# Mutating a minibinder against XisI

The starting design is a helical minibinder of 81 residues, aimed at the XisI protein of Armatimonas sp.

Target sequence: MDSVKEIIKQILSEYVEFFGIQPNMEIEAIFDDEKGHYELLQHGWIGNRRVHGVFLHLDVKGEKIWIQHDGTSDGIATDLMEAGISPKQIILAFRSPSEREGGIFAVA

Starting design: MKRLRRLAKDALEFVKDMYPEEDIRILKEAQDELLEKIEDGGLSKDEKIEVAEEIIEELEEEGRENVARIMERQLAYIERN

The structures and binding effects described here all come from computation, with nothing measured in the laboratory. Target residues are labelled as such; all others belong to the binder.

The binder's first helix supplies most of the interface. Leu4, Leu7 and Ala11 lie against target Phe18, and Phe14 rests on target Phe19, Gln22, Met25 and Gln42. Asp10 hydrogen-bonds to target Tyr15 and Ser73, while Arg3, Arg6 and Lys9 pair with acidic target residues. The following loop reaches target Gln22, and the fourth helix meets target Glu17 and Phe18.

Each mutant is built from, and compared with, the best design so far, called the incumbent.

## Lys9Val, Asp10Arg, Gln74Leu, Tyr77Met

Q: In which direction do these mutations push predicted binding?

A: Steeply downward. Val9 gives up the salt bridge to target Asp74. Arg10 pairs with target Asp74 and Asp79 but sacrifices the hydrogen bonds to target Tyr15 and Ser73, apparently a poor exchange. Leu74 and Met77 still touch target Phe18.

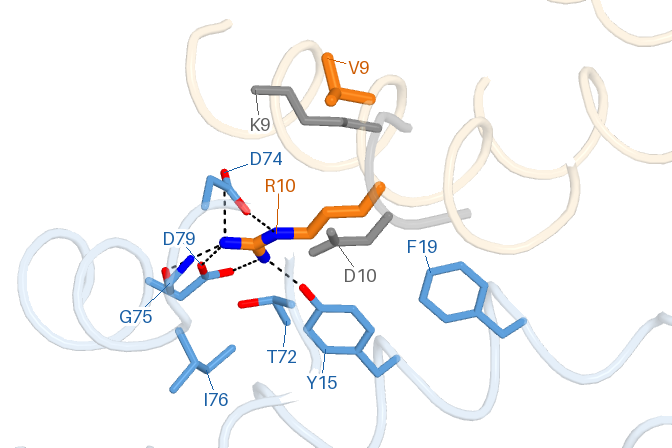
Asp10Arg and Lys9Val, old side chains in gray and new in orange, with target residues including Tyr15, Asp74 and Asp79 in blue. In every panel, a dashed line is a polar contact in that particular model; only those that persist from model to model count as bonds in the text.

## Arg6Lys, Leu7Phe, Arg80Leu

Q: How is predicted binding affected by this trio?

A: Very negatively. No reliable placement emerges, so the new contacts cannot be read. Leucine cannot reproduce Arg80's salt bridge to target Glu17, but any of the mutations could be responsible.

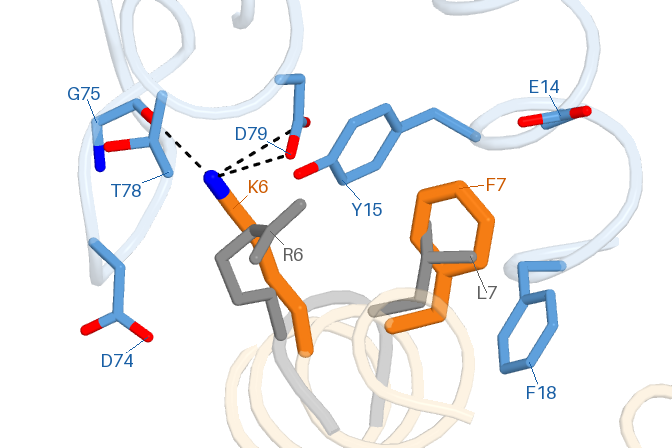
Arg6Lys and Leu7Phe with target Tyr15, Phe18 and Asp79.

## Met18Leu, Gln74Val

Q: Is this mutant predicted to bind the target more strongly?

A: Yes, it appears to, and it becomes the incumbent. Leu18, in the loop, keeps methionine's contacts with target Gln22 and Met25, Val74 stays on target Phe18, and Asp17 now reaches target Ile46. Less flexible, nonpolar side chains may suit these spots, though the similar contacts explain little.

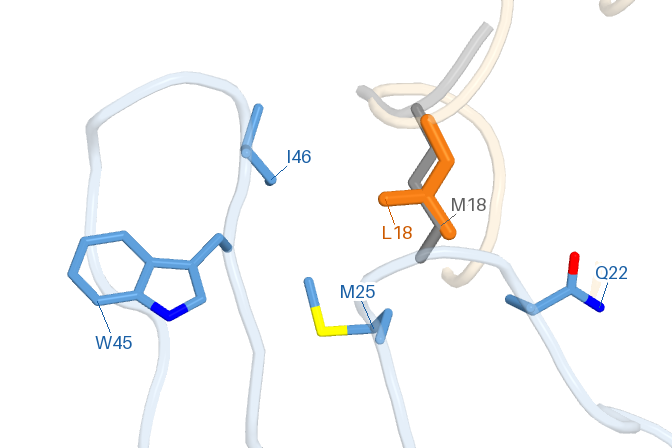
Met18Leu with target Gln22, Met25 and Ile46.

## Ala11Leu, Arg69Tyr, Arg73Ala, Tyr77Trp

Q: Is this set a help, a hindrance or neither for predicted binding?

A: A help, and all four are carried forward. Leu11 offers target Phe18 and Phe19 more nonpolar surface than alanine. On the fourth helix, Tyr69 hydrogen-bonds to the backbone of target Ile21, where arginine had no lasting contact. Trp77 stays on target Phe18 and adds a hydrogen bond to target Glu14. Together these seem to outweigh losing Arg73's bond to the backbone of target Glu17.

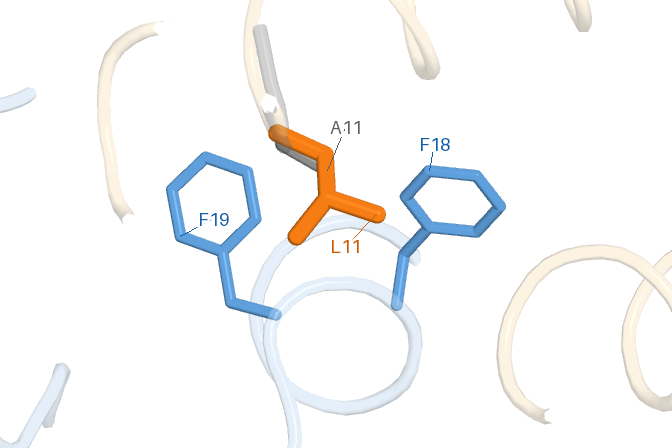
Ala11Leu with target Phe18 and Phe19.

## Arg6His, Leu7Ile, Lys9Arg, Val74Thr

Q: Is this mutant expected to bind the target worse?

A: Yes, far worse. His6 replaces salt bridges to target Asp79 and Glu82 with a hydrogen bond to the former, plausibly weakening the charge match. Ile7, Arg9 and Thr74 keep their predecessors' partners, but Trp77 loses hold of target Glu14.

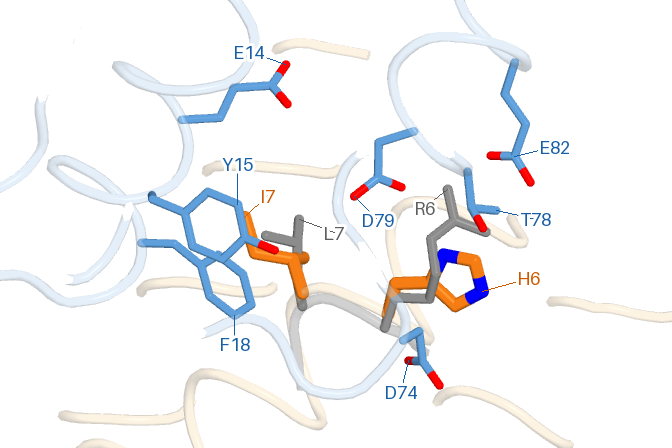
Arg6His and Leu7Ile with target Glu14, Phe18, Asp79 and Glu82.

## Ala8Tyr, Asp10Val, Asp17Tyr

Q: Which way do these mutations move computed binding?

A: Sharply downward. Val10 occupies aspartate's site but cannot make its side-chain hydrogen bonds to target Tyr15 and Ser73, a likely cost. Tyr8 gains packing against target Phe18, while Tyr17 only grazes target Ile46.

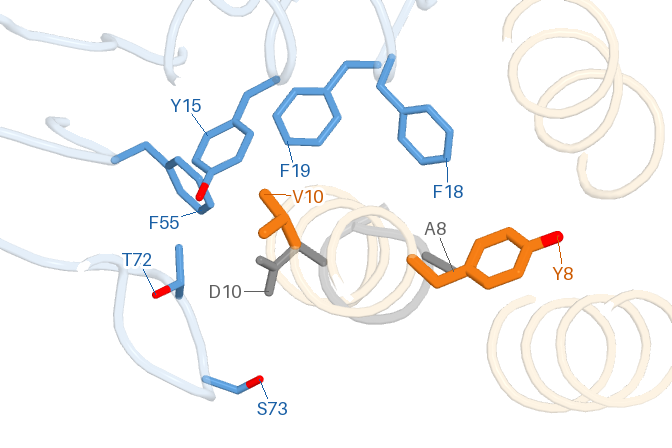
Asp10Val and Ala8Tyr with target Tyr15, Phe18 and Ser73.

## Lys9Tyr, Phe14Asn, Tyr69Leu

Q: How does this combination affect modelled binding?

A: Very negatively. Tyr9 abandons target Asp74, and Leu69 lacks the hydroxyl that bonded to target Ile21. Asn14 hydrogen-bonds to target Gln42 but no longer covers target Gln22 and Met25. Each loss could contribute.

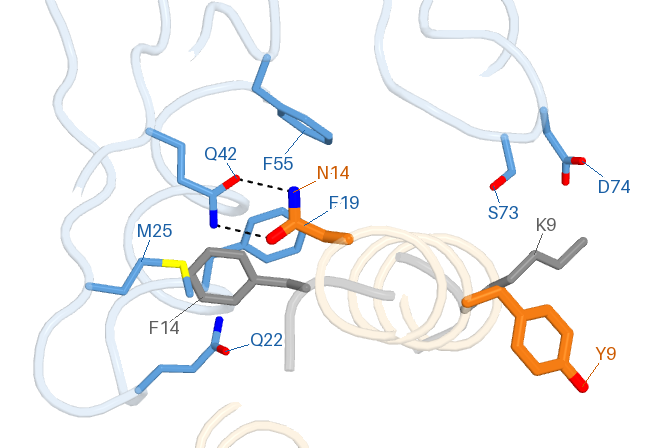
Phe14Asn and Lys9Tyr with target Phe19, Met25, Gln42 and Asp74.

## Asp17Gly, Leu27Ala, Glu65Tyr

Q: Is this mutant predicted to bind more tightly?

A: Yes, it appears tighter, and it takes over as the incumbent. The contacts do not explain why: Gly17 retains only a glancing touch on target Ile46, and positions 27 and 65 have no lasting target partner before or after. An effect on the binder's own shape is possible.

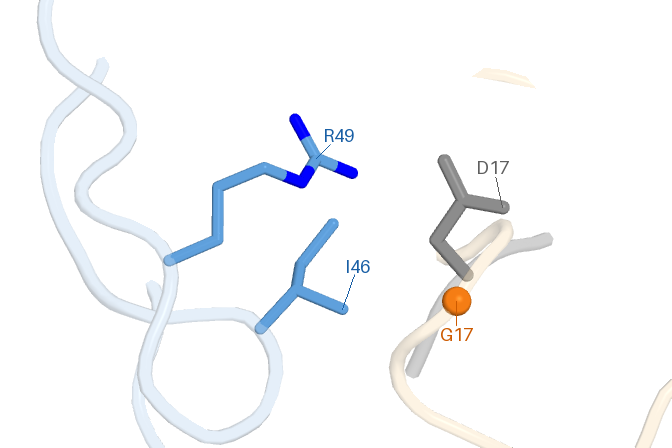
Asp17Gly with target Ile46 and Arg49.

## Ala8Leu, Phe14Leu, Ala73Val

Q: What is the verdict on these mutations for predicted binding: help, hindrance or neither?

A: A major hindrance. Leu8 and Val73 both lie against target Phe18. Leu14 keeps target Phe19 and Ile27 and reaches target Phe55, but leaves target Gln22 and Met25, suggesting that this site prefers a broad ring.

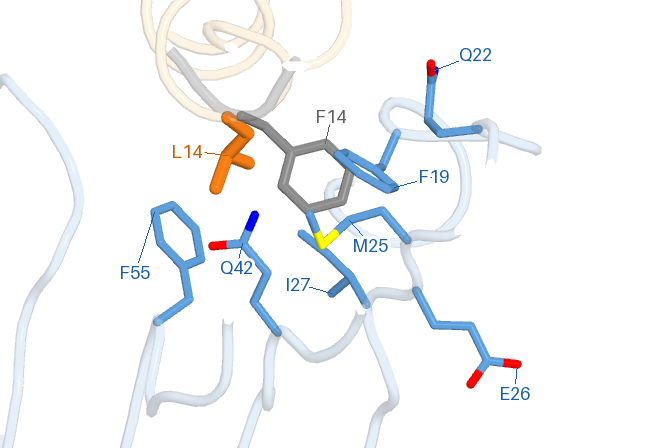
Phe14Leu with target Phe19, Gln22, Met25 and Ile27.

## Leu7Ile, Asp10Glu, Tyr19Arg, Arg80Gly

Q: Is this mutant expected to bind worse?

A: Yes, much worse. The longer Glu10 keeps target Ser73 but loses the hydrogen bond to target Tyr15 and brings its negative charge near target Asp74. Gly80 forfeits the salt bridge to target Glu17. Ile7 and Arg19 preserve the old contacts, though Trp77's hydrogen bond disappears.

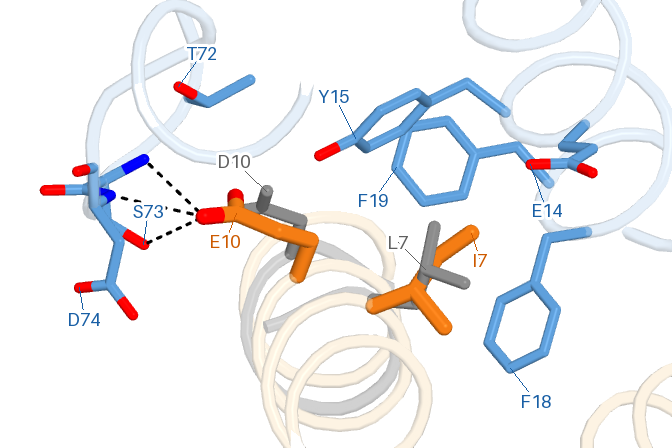
Asp10Glu and Leu7Ile with target Tyr15, Ser73 and Asp74.

## Leu11Trp, Phe14Met, Val15Thr, Tyr19Trp

Q: In which direction does this set push predicted binding?

A: A long way downward. Trp11 extends to target Gln22, but Met14, Thr15 and Trp19 all lose that residue, and Met14 also leaves target Met25. The larger ring at position 11 may displace its neighbours.

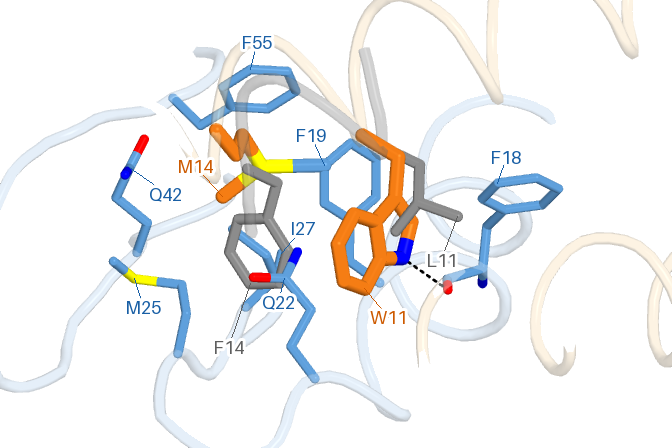
Phe14Met and Leu11Trp with target Phe18, Phe19, Gln22 and Met25.

## Leu7Ile, Leu11Asn, Lys16Val, Arg80Tyr

Q: How is computed binding affected here?

A: Very negatively, and the binder's position is too uncertain to assign contacts. Polar asparagine is probably a poor match for target Phe18 and Phe19, and tyrosine lacks the charge to pair with target Glu17.

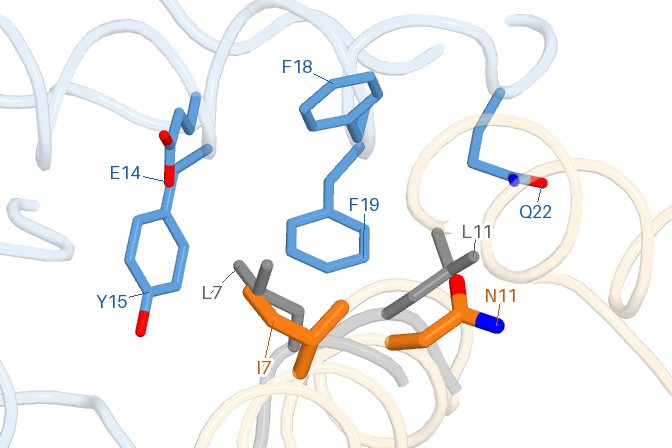
Leu7Ile and Leu11Asn with target Tyr15, Phe18 and Phe19.

## Arg6Tyr, Phe14Val, Tyr69Phe, Val74Tyr

Q: Is this mutant predicted to bind more strongly?

A: No, it appears far weaker. Tyr6 hydrogen-bonds to target Glu82 but forms no salt bridge, the small Val14 retains only target Phe19 and Ile27, and Phe69 cannot bond to target Ile21. Tyr74's closer contact with target Phe18 does not seem to compensate.

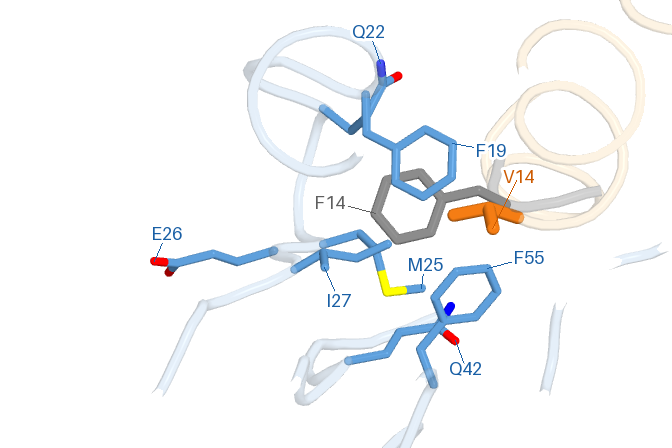
Phe14Val with target Phe19, Met25, Ile27 and Gln42.

## Leu7Phe, Arg80Glu

Q: Does this pair help predicted binding, hinder it or do neither?

A: It hinders it greatly. Glu80 loses target Glu17, whose charge it now shares. Phe7 touches target Glu14, Tyr15 and Phe18 as leucine did, but Trp77's bond to target Glu14 breaks. The two mutations' effects cannot be separated.

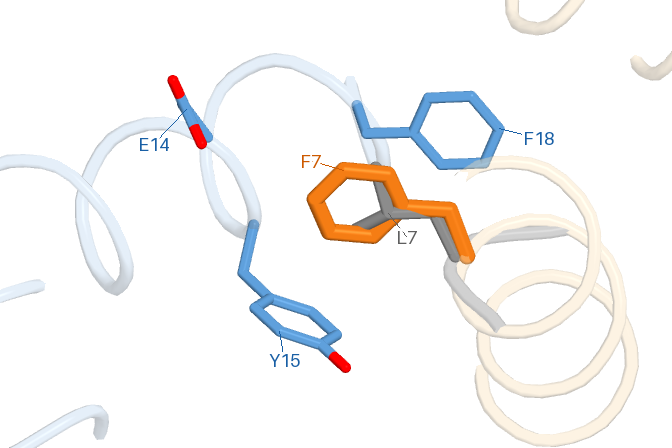
Leu7Phe with target Glu14, Tyr15 and Phe18.

## Lys2Pro, Glu36Arg, Ser44Pro, Glu50Lys

Q: Is this mutant expected to bind the target worse?

A: No, about equally, so the incumbent stays. Position 2 only brushes target Glu82 with either side chain, and the others make no persistent target contact, which probably explains the tolerance.

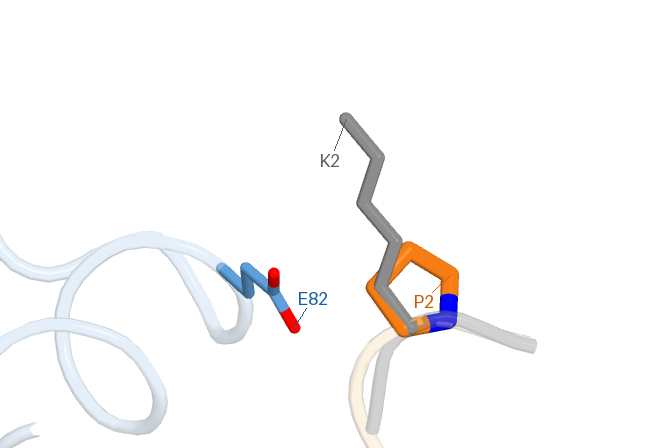
Lys2Pro with target Glu82.

## Leu7Ile, Leu18Ile, Val74Ala, Arg80Ile

Q: Which way do these mutations push modelled binding?

A: Downward. Ile80 cannot form the salt bridge to target Glu17, and both Ile7 and Trp77 lose contact or bonding with target Glu14. These losses may outweigh Ile18's added contact with target Pro23. Ala74, like valine, hardly reaches target Phe18.

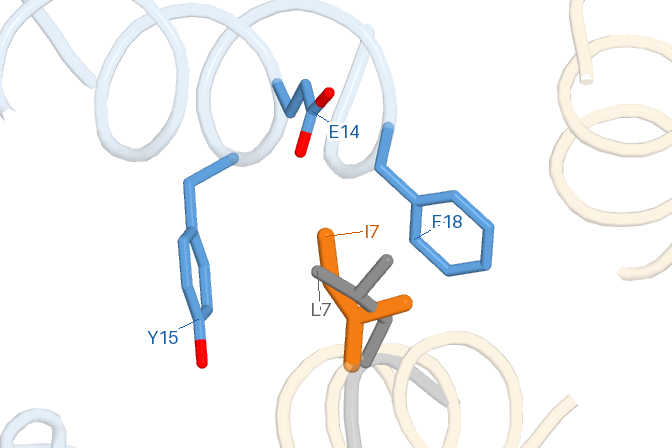
Leu7Ile with target Glu14, Tyr15 and Phe18.

## The resulting design

The best design carries Ala11Leu, Asp17Gly, Met18Leu, Leu27Ala, Glu65Tyr, Arg69Tyr, Arg73Ala, Gln74Val and Tyr77Trp. It is predicted to bind far better than the start, with a confidently modelled interface.

Final sequence: MKRLRRLAKDLLEFVKGLYPEEDIRIAKEAQDELLEKIEDGGLSKDEKIEVAEEIIEELEEEGRYNVAYIMEAVLAWIERN

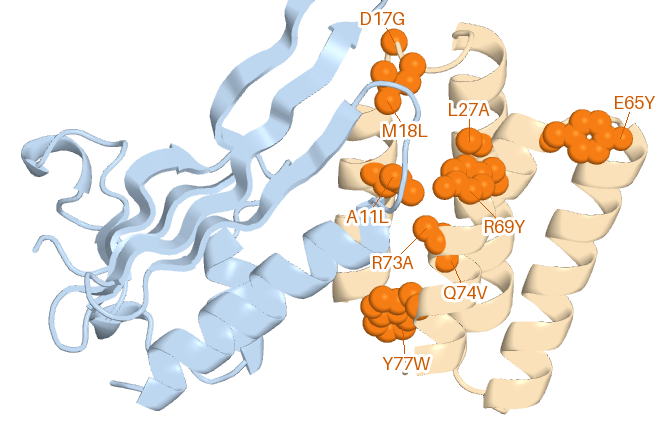
The final complex, target in pale blue and binder in pale orange, with side chains that differ from the start as orange spheres.

## What XisI wants from a binder

Because mutations come in groups, these preferences are inferences. The predictions favor nonpolar cover for target Phe18 and Phe19, supplied by Leu4, Leu7, Leu11 and Trp77, with the broad ring of Phe14 spanning target Phe19, Gln22 and Met25 and Leu18 beside it.

Around that core, they favor precise polar partners: a short Asp10 for target Tyr15 and Ser73, Tyr19 for target Gln22, Tyr69 for the backbone of target Ile21, and Trp77 for target Glu14. The target's acidic residues are best met by positive side chains at positions 3, 6, 9 and 80.

The predictions argue against lengthening Asp10 or making it nonpolar, shrinking Phe14, and removing or reversing those positive charges. Replacing Leu7 also looks risky: whenever such a mutant has a readable interface, Trp77's hydrogen bond is missing.